# Side-chain edits at the interface of a nanobody and a Streptomyces DUF4352 protein

The starting design was a 124-residue nanobody modelled against a loop-rich surface of a DUF4352 domain-containing protein from Streptomyces.

Target sequence: MSVTVVSAKYVTPAEVGTTNKPQGQYVELTLTMKDTGKSPARVMTYGNLKWEDSSTAAQDVTTLEGVGTGASLDTEYKPGQSVTGKLVLDVARKGGVLSYTYTEDPDAEAVFKVKLPSA

Starting binder sequence: QVKLEESGGGSVQTGGSLRLTCAASGRTDSILSVGWFRQAPGKEREFVSGILWSGPPTGYADSVKGRFTISRDNAKNTVDLQMNSLKPEDTAIYYCAAKVPVSEGGRRGVEYYWGQGTQVTVSS

This is the structural model for those sequences.
């Protein structure tokens, strides 16, 4: 899998059409995901993203339902297929790194990482 | 609700093999992934292996790579852990856990459902 960050910006509840306040900070990501391998790949962002920074160990993040446009990122990709889509995440603080992993393996290398804008 | 039930534990000699089965019931169509974890006495629970509910890819802890194989049977809603070349340090209670999405207040996160555990004992 190849991931391109098209944009990453911090947003307010109003900007994304919700009355739910974040527990930390909402971030809106626009990502292009592409299967660059020889085999199909399945992506499921809404259960496999963790956030961390220099003072906080990796923790699960929540995604905001009903937000985003276009095709869902969470689908099976055949070799050469790509999707561009949006996510809104609740992260503990501005900054840090998002990591996508397949499982709860603490020693697995992330499939991809996204460095979030600094505060 | 998702319920998990482990089976296949027991006692074997060093170098032996066991096959653990995690049987899932309830809302199994909502499962994202299933993992096997283990806990030895006086130690923290550790990740052993995991698989997406949709199938590969799979993951393994370094300590079990090449010896353990995780697999899923879609028709039976089971996830198996084939454990070969067992060592005394593999002795632990083995748990399976399902990662399931949960929606609360317009947000989607995850919740983990755990089985009761099955004992694996490897003697020297």
């Amino acid at each position: 899998m190849s991931v391109t960050v098209v944009s990453a910006k911090y947003v307010t509840p109003a900007e994304v059409g919700t009355t739910n306040k974040p527990q930390g900070q909402y971030v809106e990501l626009t990502l292009t995901m592409k299967d660059t391998g020889k085999s199909p790949a399945r992506v499921m962002t809404y259960g496999n993203l963790k956030w961390e920074d220099s003072s906080t160990a990796a923790q699960d993040v929540t995604t905001l339902e009903g937000v985003g446009t276009g095709a869902s990122l969470d689908t099976e990709y055949k070799p050469g297929q790509s999707v561009t889509g949006k996510l809104v995440l609740d992260v503990a603080r501005k900054g840090g790194v998002l990591s996508y992993t397949y499982t709860e393996d603490p020693d697995a290398e992330a499939v991809f990482k996204v460095k979030l804008p600094s505060a | 609700q998702v319920k998990l039930e482990e089976s296949g534990g027991g006692s074997v000699q060093t170098g032996g093999s066991l096959r653990l089965t995690c049987a899932a019931s309830g809302r199994t169509d909502s499962i994202l992934s299933v993992g096997w974890f283990r806990q030895a006495p006086g130690k923290e629970r550790e990740f052993v292996s995991g698989i997406l509910w949709s199938g590969p890819p799979t993951g393994y802890a370094d300590s079990v790579k090449g010896r353990f194989t995780i697999s899923r049977d879609n028709a039976k809603n089971t996830v198996d852990l084939q454990m070969n070349s067992l060592k005394p340090e593999d002795t632990a209670i083995y748990y399976c856990a399902a990662k399931v999405p949960v929606s609360e207040g317009g947000r989607r996160g995850v919740e983990y459902y755990w089985g009761q555990g099955t004992q694996v004992t490897v003697s020297s």

Residues were numbered sequentially along each chain, not by an antibody scheme. The binder's third complementarity-determining region (CDR3) supplied most of the interface, with Lys99, Arg107 and Arg108 forming salt bridges to target Glu104, Asp90 and Glu65, respectively. Binder Phe47, in the framework, lay against the target loop from Thr103 to Pro106.

All structures were computer models, and all effects on binding were predicted from them rather than measured. Each mutant was built on and compared with the best design so far, termed the reference, and its edits were carried forward only if it replaced that reference.

## 1. Glycine 50 to histidine and lysine 99 to histidine

With both glycine 50 and lysine 99 changed to histidine, the binder's predicted affinity fell. The mutant could not be placed reliably on the target. Binder Lys99 had bonded to target Gly47, Asn48 and Glu104, a role that the shorter, mostly neutral histidine probably could not fill, although the edit at position 50 may also have contributed.

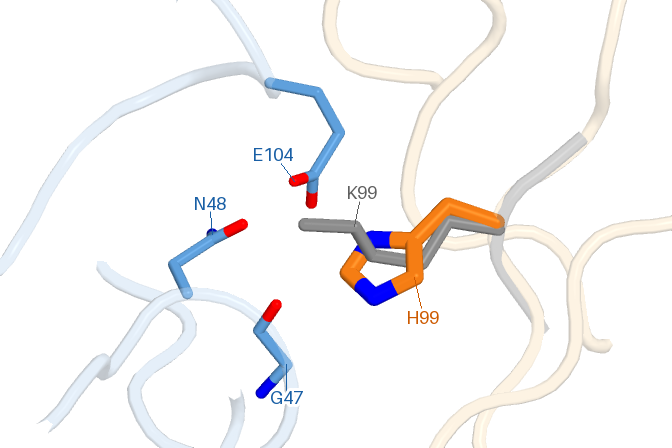
Lysine 99 to histidine, overlaid on the reference pose, with the old side chain gray, the new one orange and target Gly47, Asn48 and Glu104 blue. These views use one predicted model apiece and draw its polar contacts as dashes; the description keeps to bonds found in a majority of the models.

## 2. Glycine 50 to aspartate

Bearing the edit of glycine 50 to aspartate, the binder was predicted to bind far more strongly and became the reference. Glycine at this CDR2 position had made no lasting contact. Aspartate hydrogen-bonded to target Thr103 and the backbone of Glu104, suggesting that a short carboxylate suited the donors on this otherwise acidic loop.

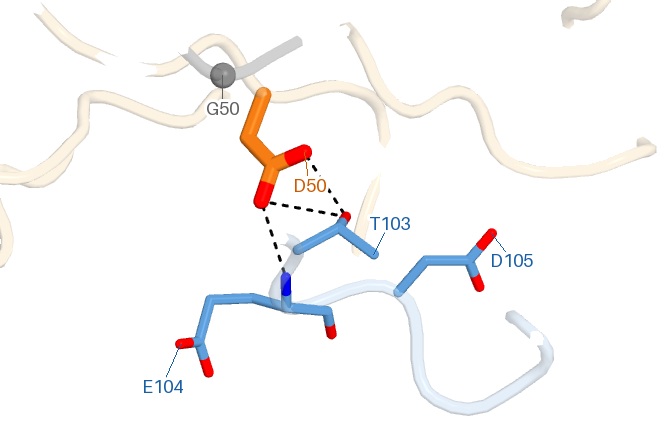
Glycine 50 to aspartate, beside target Thr103, Glu104 and Asp105.

## 3. Glycine 105 to leucine, arginine 107 to glutamate and tyrosine 112 to asparagine

The mutant combining glycine 105 to leucine, arginine 107 to glutamate and tyrosine 112 to asparagine was predicted to bind worse. Binder Glu107 set a negative charge against target Asp90 in place of a salt bridge, and Asn112 lost tyrosine's hydrogen bonds to target Asp60 and Glu104. Either could explain the decline. Binder Leu105 kept the backbone bond to target Asn20.

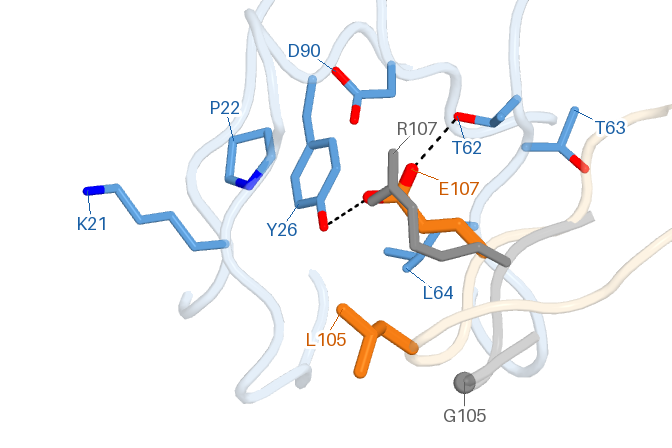
Arginine 107 to glutamate and glycine 105 to leucine, with target Lys21, Tyr26, Thr62 and Asp90.

## 4. Leucine 32 to tyrosine, glycine 59 to aspartate and glycine 109 to glutamate

When leucine 32 was changed to tyrosine, glycine 59 to aspartate and glycine 109 to glutamate, predicted affinity held about level, and the reference stood. The new side chains hydrogen-bonded to target Asn48, Thr103 and Thr62, respectively. These gains may have been offset, since binder Asp59 approached the like-charged target Asp105 and binder Arg108 lost its salt bridge to target Glu65.

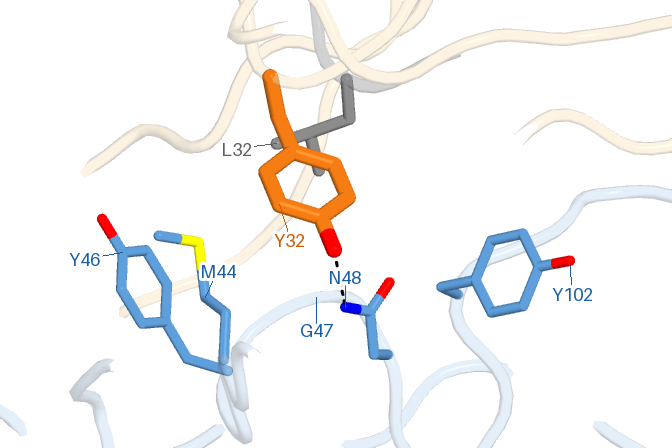
Leucine 32 to tyrosine, near target Met44, Tyr46 and Asn48.

## 5. Proline 101 to arginine

Between the reference and the proline 101 to arginine mutant, the better predicted binder was the mutant, which became the reference. Both side chains rested on target Tyr46, so the direct contacts did not explain the gain. Elsewhere, binder Leu32 gained contact with target Gly47, perhaps reflecting a small adjustment of the loops.

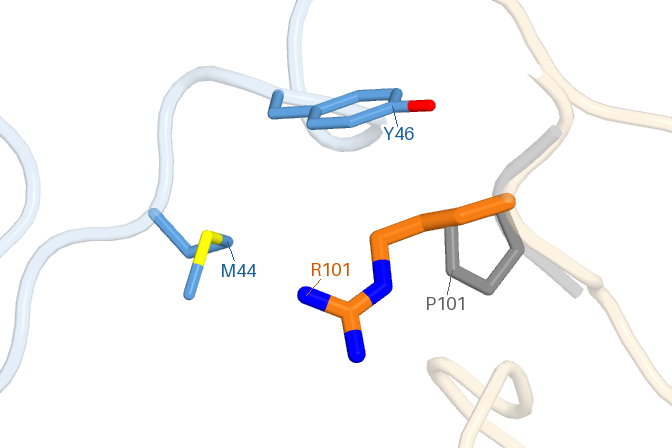
Proline 101 to arginine, beside target Met44 and Tyr46.

## 6. Arginine 107 to leucine and tyrosine 112 to methionine

With arginine 107 changed to leucine and tyrosine 112 to methionine, predicted affinity fell steeply. Binder Leu107 touched target Leu64 but gave up arginine's bonds to target Lys21, Tyr26 and Asp90, while binder Met112 found no stable partner. Hydrophobic side chains apparently could not replace these polar CDR3 contacts, though each edit's share was unresolved.

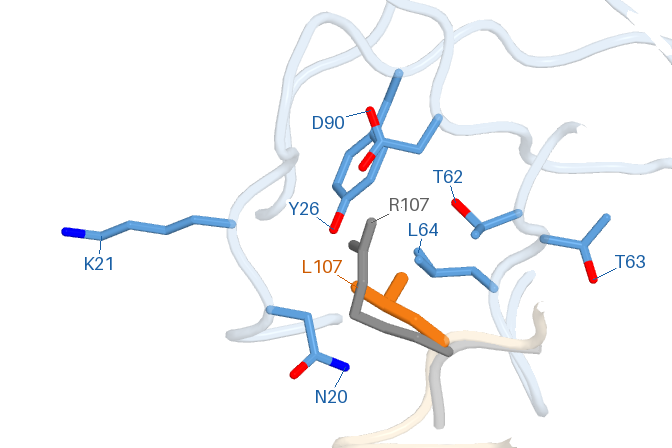
Arginine 107 to leucine, among target Lys21, Tyr26, Leu64 and Asp90.

## 7. Arginine 108 to lysine and tyrosine 112 to phenylalanine

Bearing the edits of arginine 108 to lysine and tyrosine 112 to phenylalanine, the binder was predicted to bind less strongly. Binder Lys108 kept the backbone pairing with target Thr63 but lost the side-chain hydrogen bond. Binder Phe112, lacking a hydroxyl, no longer bonded to target Asp60 or Glu104. Both conservative edits thus removed polar contacts, and either may have mattered.

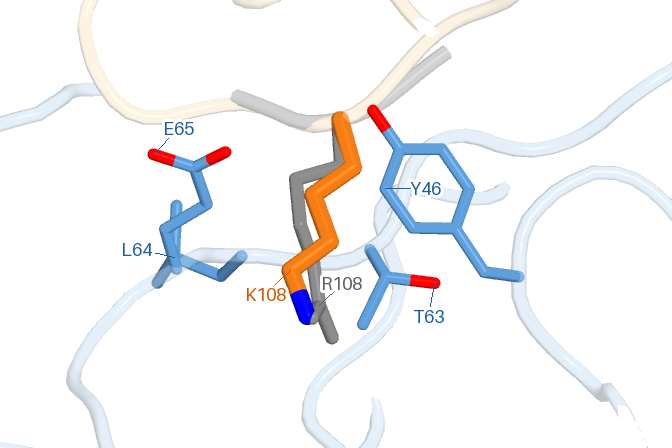
Arginine 108 to lysine, with target Tyr46, Thr63 and Glu65.

## 8. Aspartate 50 to glycine

The aspartate 50 to glycine mutant was predicted to bind far worse. This reversion removed the hydrogen bonds to target Thr103 and Glu104. It mirrored the second mutant and supported the view that binder Asp50 anchored CDR2 to this loop.

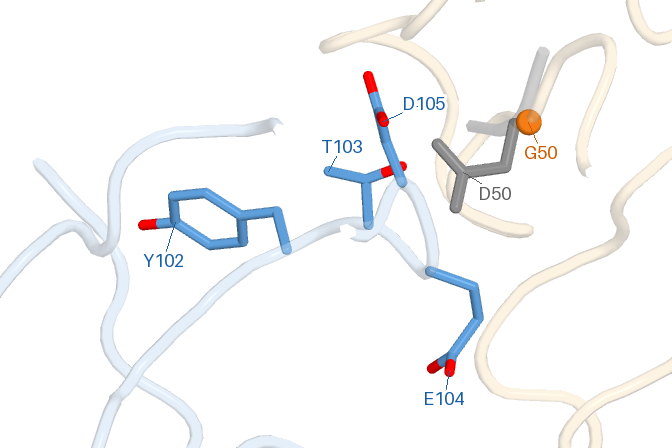
Aspartate 50 to glycine, beside target Tyr102 through Asp105.

## 9. Arginine 108 to phenylalanine

When arginine 108 was changed to phenylalanine, predicted affinity dropped. The backbone pairing with target Thr63 survived, but the side-chain bond to it and the packing against target Tyr46 did not. Binder Val102 also lost its backbone bond to that tyrosine, suggesting that arginine had helped seat the neighbouring stretch of CDR3.

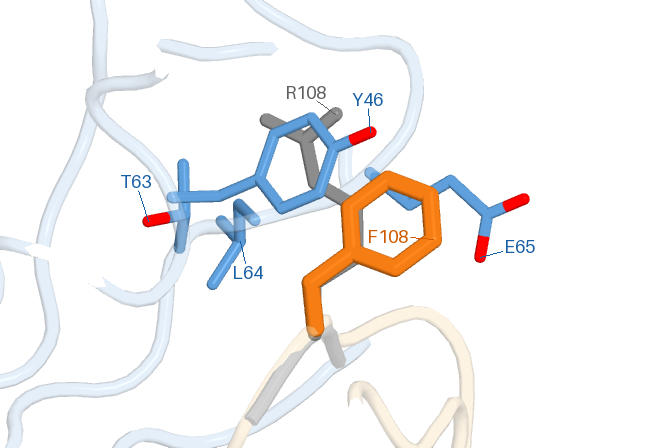
Arginine 108 to phenylalanine, with target Tyr46, Thr63 and Glu65.

## 10. Glycine 59 to leucine

Between the reference and the glycine 59 to leucine mutant, the predictions favored the reference by a wide margin. Glycine had only grazed target Thr103, and the mutant yielded no dependable binding geometry. Because aspartate had been tolerated here in the fourth mutant, the likely difficulty was branched, nonpolar bulk beside a polar loop.

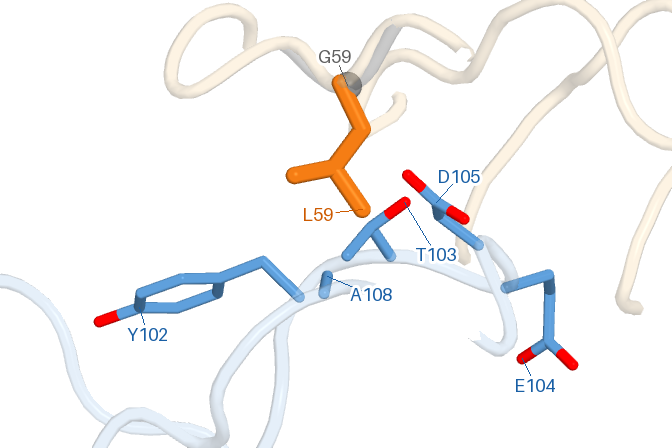
Glycine 59 to leucine, overlaid on the reference pose near target Thr103, Asp105 and Ala108.

## 11. Proline 57 to isoleucine, valine 102 to methionine and valine 110 to glycine

With proline 57 changed to isoleucine, valine 102 to methionine and valine 110 to glycine, predicted affinity fell sharply. In the reference, binder Pro57 had touched target Tyr102, the Val102 backbone had bonded to target Tyr46, and Val110 had covered target Gly47 and Asp60. The mutant's placement was uncertain, and no single edit could be blamed.

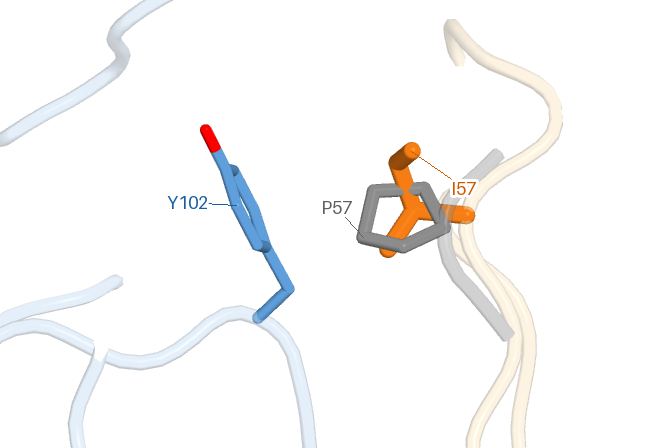
Proline 57 to isoleucine, overlaid on the reference pose beside target Tyr102.

## 12. Leucine 52 to lysine

Bearing the edit of leucine 52 to lysine, the binder was predicted to bind much less strongly. This CDR2 leucine had lain against target Tyr102. No trustworthy complex emerged with lysine, plausibly because it forced a charge into a partly sheltered contact with an aromatic ring.

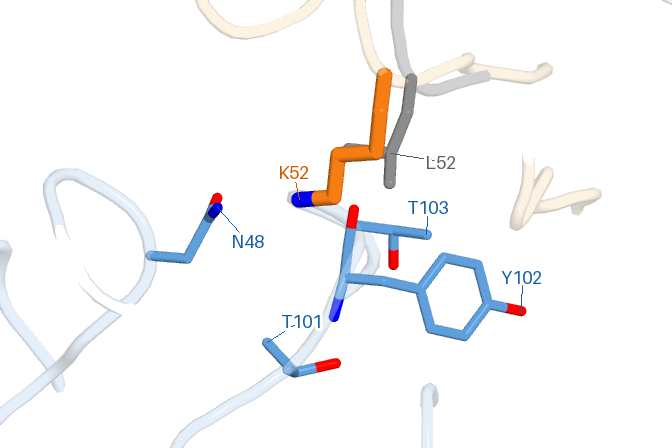
Leucine 52 to lysine, near target Asn48, Tyr102 and Thr103.

## 13. Arginine 108 to tyrosine

The arginine 108 to tyrosine mutant was predicted to bind worse. Tyrosine preserved the packing against target Tyr46 and Glu65 but, like lysine and phenylalanine, made no side-chain bond to target Thr63. Packing alone therefore seemed insufficient here, pointing to the versatile hydrogen bonding of arginine's guanidinium group.

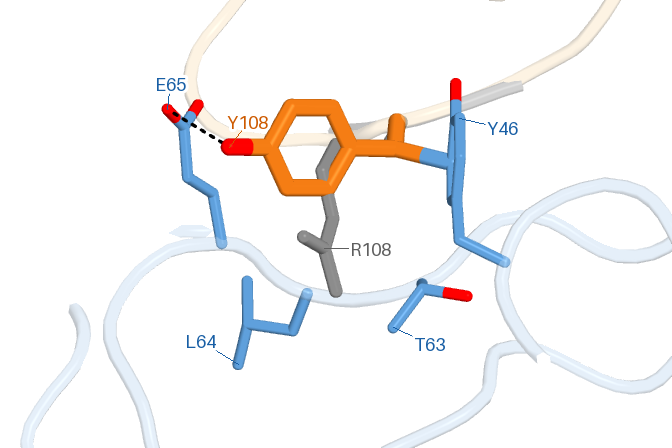
Arginine 108 to tyrosine, with target Tyr46, Thr63 and Glu65.

## 14. Serine 54 to glutamine, proline 57 to phenylalanine and glycine 105 to histidine

When serine 54 was changed to glutamine, proline 57 to phenylalanine and glycine 105 to histidine, predicted affinity rose, and the mutant became the reference. Binder Phe57 reached target Thr103 as well as Tyr102, whereas binder Gln54 made no lasting contact and His105 retained the backbone bond to target Asn20. Binder Arg108 also gained a bond to the backbone of target Leu64. The larger ring at position 57 may have helped, but its effect was not isolated.

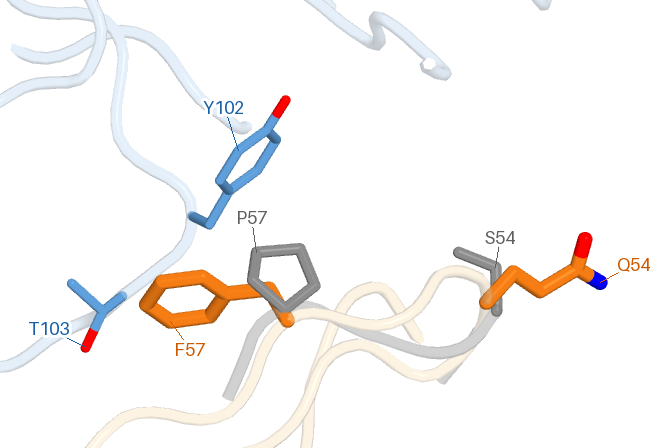
Proline 57 to phenylalanine and serine 54 to glutamine, with target Tyr102 and Thr103.

## 15. Valine 110 to alanine

Of the reference and the valine 110 to alanine mutant, the reference was the better predicted binder. Alanine still touched target Gly47 but no longer reached Asp60. That target aspartate also lost its salt bridge with binder Lys99 and its packing with binder Tyr112, so valine's bulk probably supported the surrounding contacts.

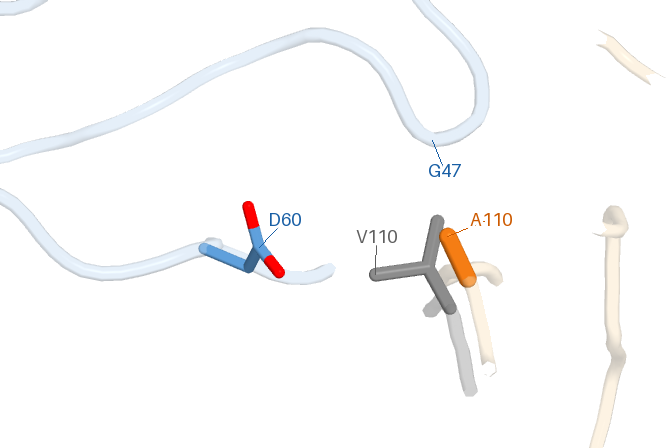
Valine 110 to alanine, beside target Gly47 and Asp60.

## 16. Leucine 32 to glycine and valine 102 to proline

With leucine 32 changed to glycine and valine 102 to proline, predicted affinity fell greatly. Binder Gly32 lost the CDR1 contact with target Gly47, and binder Pro102 lost the backbone bond to target Tyr46, possibly because proline restricts the chain and lacks an amide hydrogen. The binder shifted on the target, breaking bonds to target Asn20 and Asp60. Either edit could have prompted the movement.

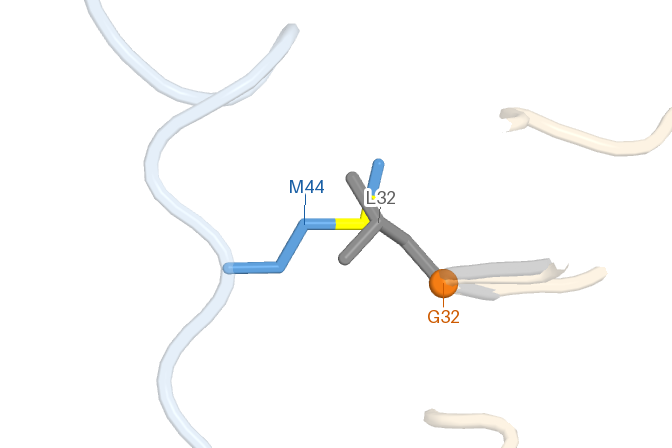
Leucine 32 to glycine near target Met44, with the reference binder overlaid on the mutant's pose.

## 17. Leucine 52 to tyrosine and glycine 59 to glutamate

Bearing the edits of leucine 52 to tyrosine and glycine 59 to glutamate, the binder was predicted to bind more strongly and became the reference. Binder Tyr52 stayed against target Tyr102 and added a hydrogen bond to target Asn48. Binder Glu59 lay along target Thr103, Asp105 and Ala108. Together, the added contacts apparently outweighed any repulsion from target Asp105 and the loss of binder Phe57's contact with target Thr103.

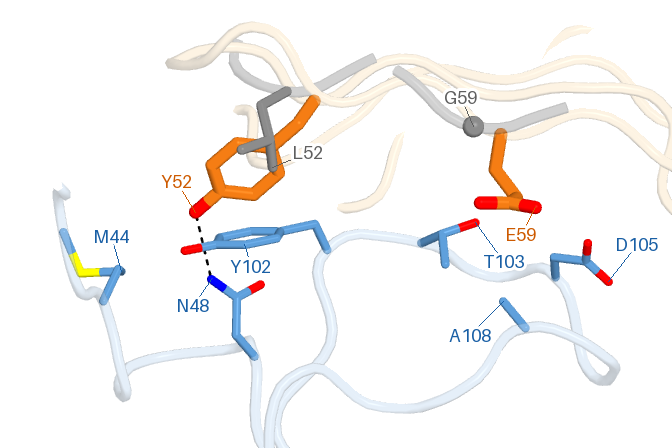
Leucine 52 to tyrosine and glycine 59 to glutamate, with target Asn48, Tyr102, Thr103, Asp105 and Ala108.

## The final design and the target's preferences

The seventeenth mutant was the best design overall, with a confidently modelled interface and far better predicted binding than the start. It differed from the starting binder by Asp50, Tyr52, Gln54, Phe57, Glu59, Arg101 and His105.

Final binder sequence: QVKLEESGGGSVQTGGSLRLTCAASGRTDSILSVGWFRQAPGKEREFVSDIYWQGPFTEYADSVKGRFTISRDNAKNTVDLQMNSLKPEDTAIYYCAAKVRVSEHGRRGVEYYWGQGTQVTVSS

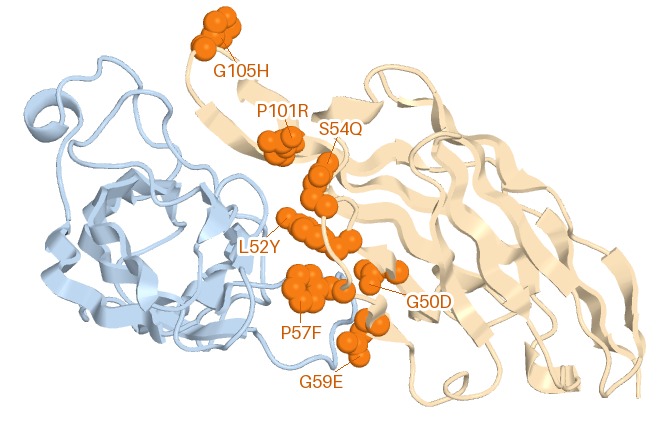
The final complex, with the target pale blue, the binder pale orange and the side chains that differ from the start as orange spheres.

The predictions favored a binder whose CDR3 met the target's acidic residues with positive charges and hydrogen-bond donors: Lys99 and Tyr112 at target Asp60 and Glu104, Arg107 at target Asp90, and Arg108 beside target Thr63 and Glu65. Single edits also favored valine over alanine at binder position 110 and, for unclear reasons, arginine over proline at 101.

In CDR2, the clearest preference was for aspartate at position 50, bonded to target Thr103 and the Glu104 backbone. Aromatic rings at binder positions 52 and 57, against target Tyr102, and glutamate at 59 were also favored, although only in combined edits.

The predictions disfavored lysine at binder position 52, leucine at 59 and aromatic replacements for Arg108. They also disfavored combinations that stripped the polar contacts of binder Lys99, Arg107 or Tyr112, or that paired glycine at 32 with proline at 102.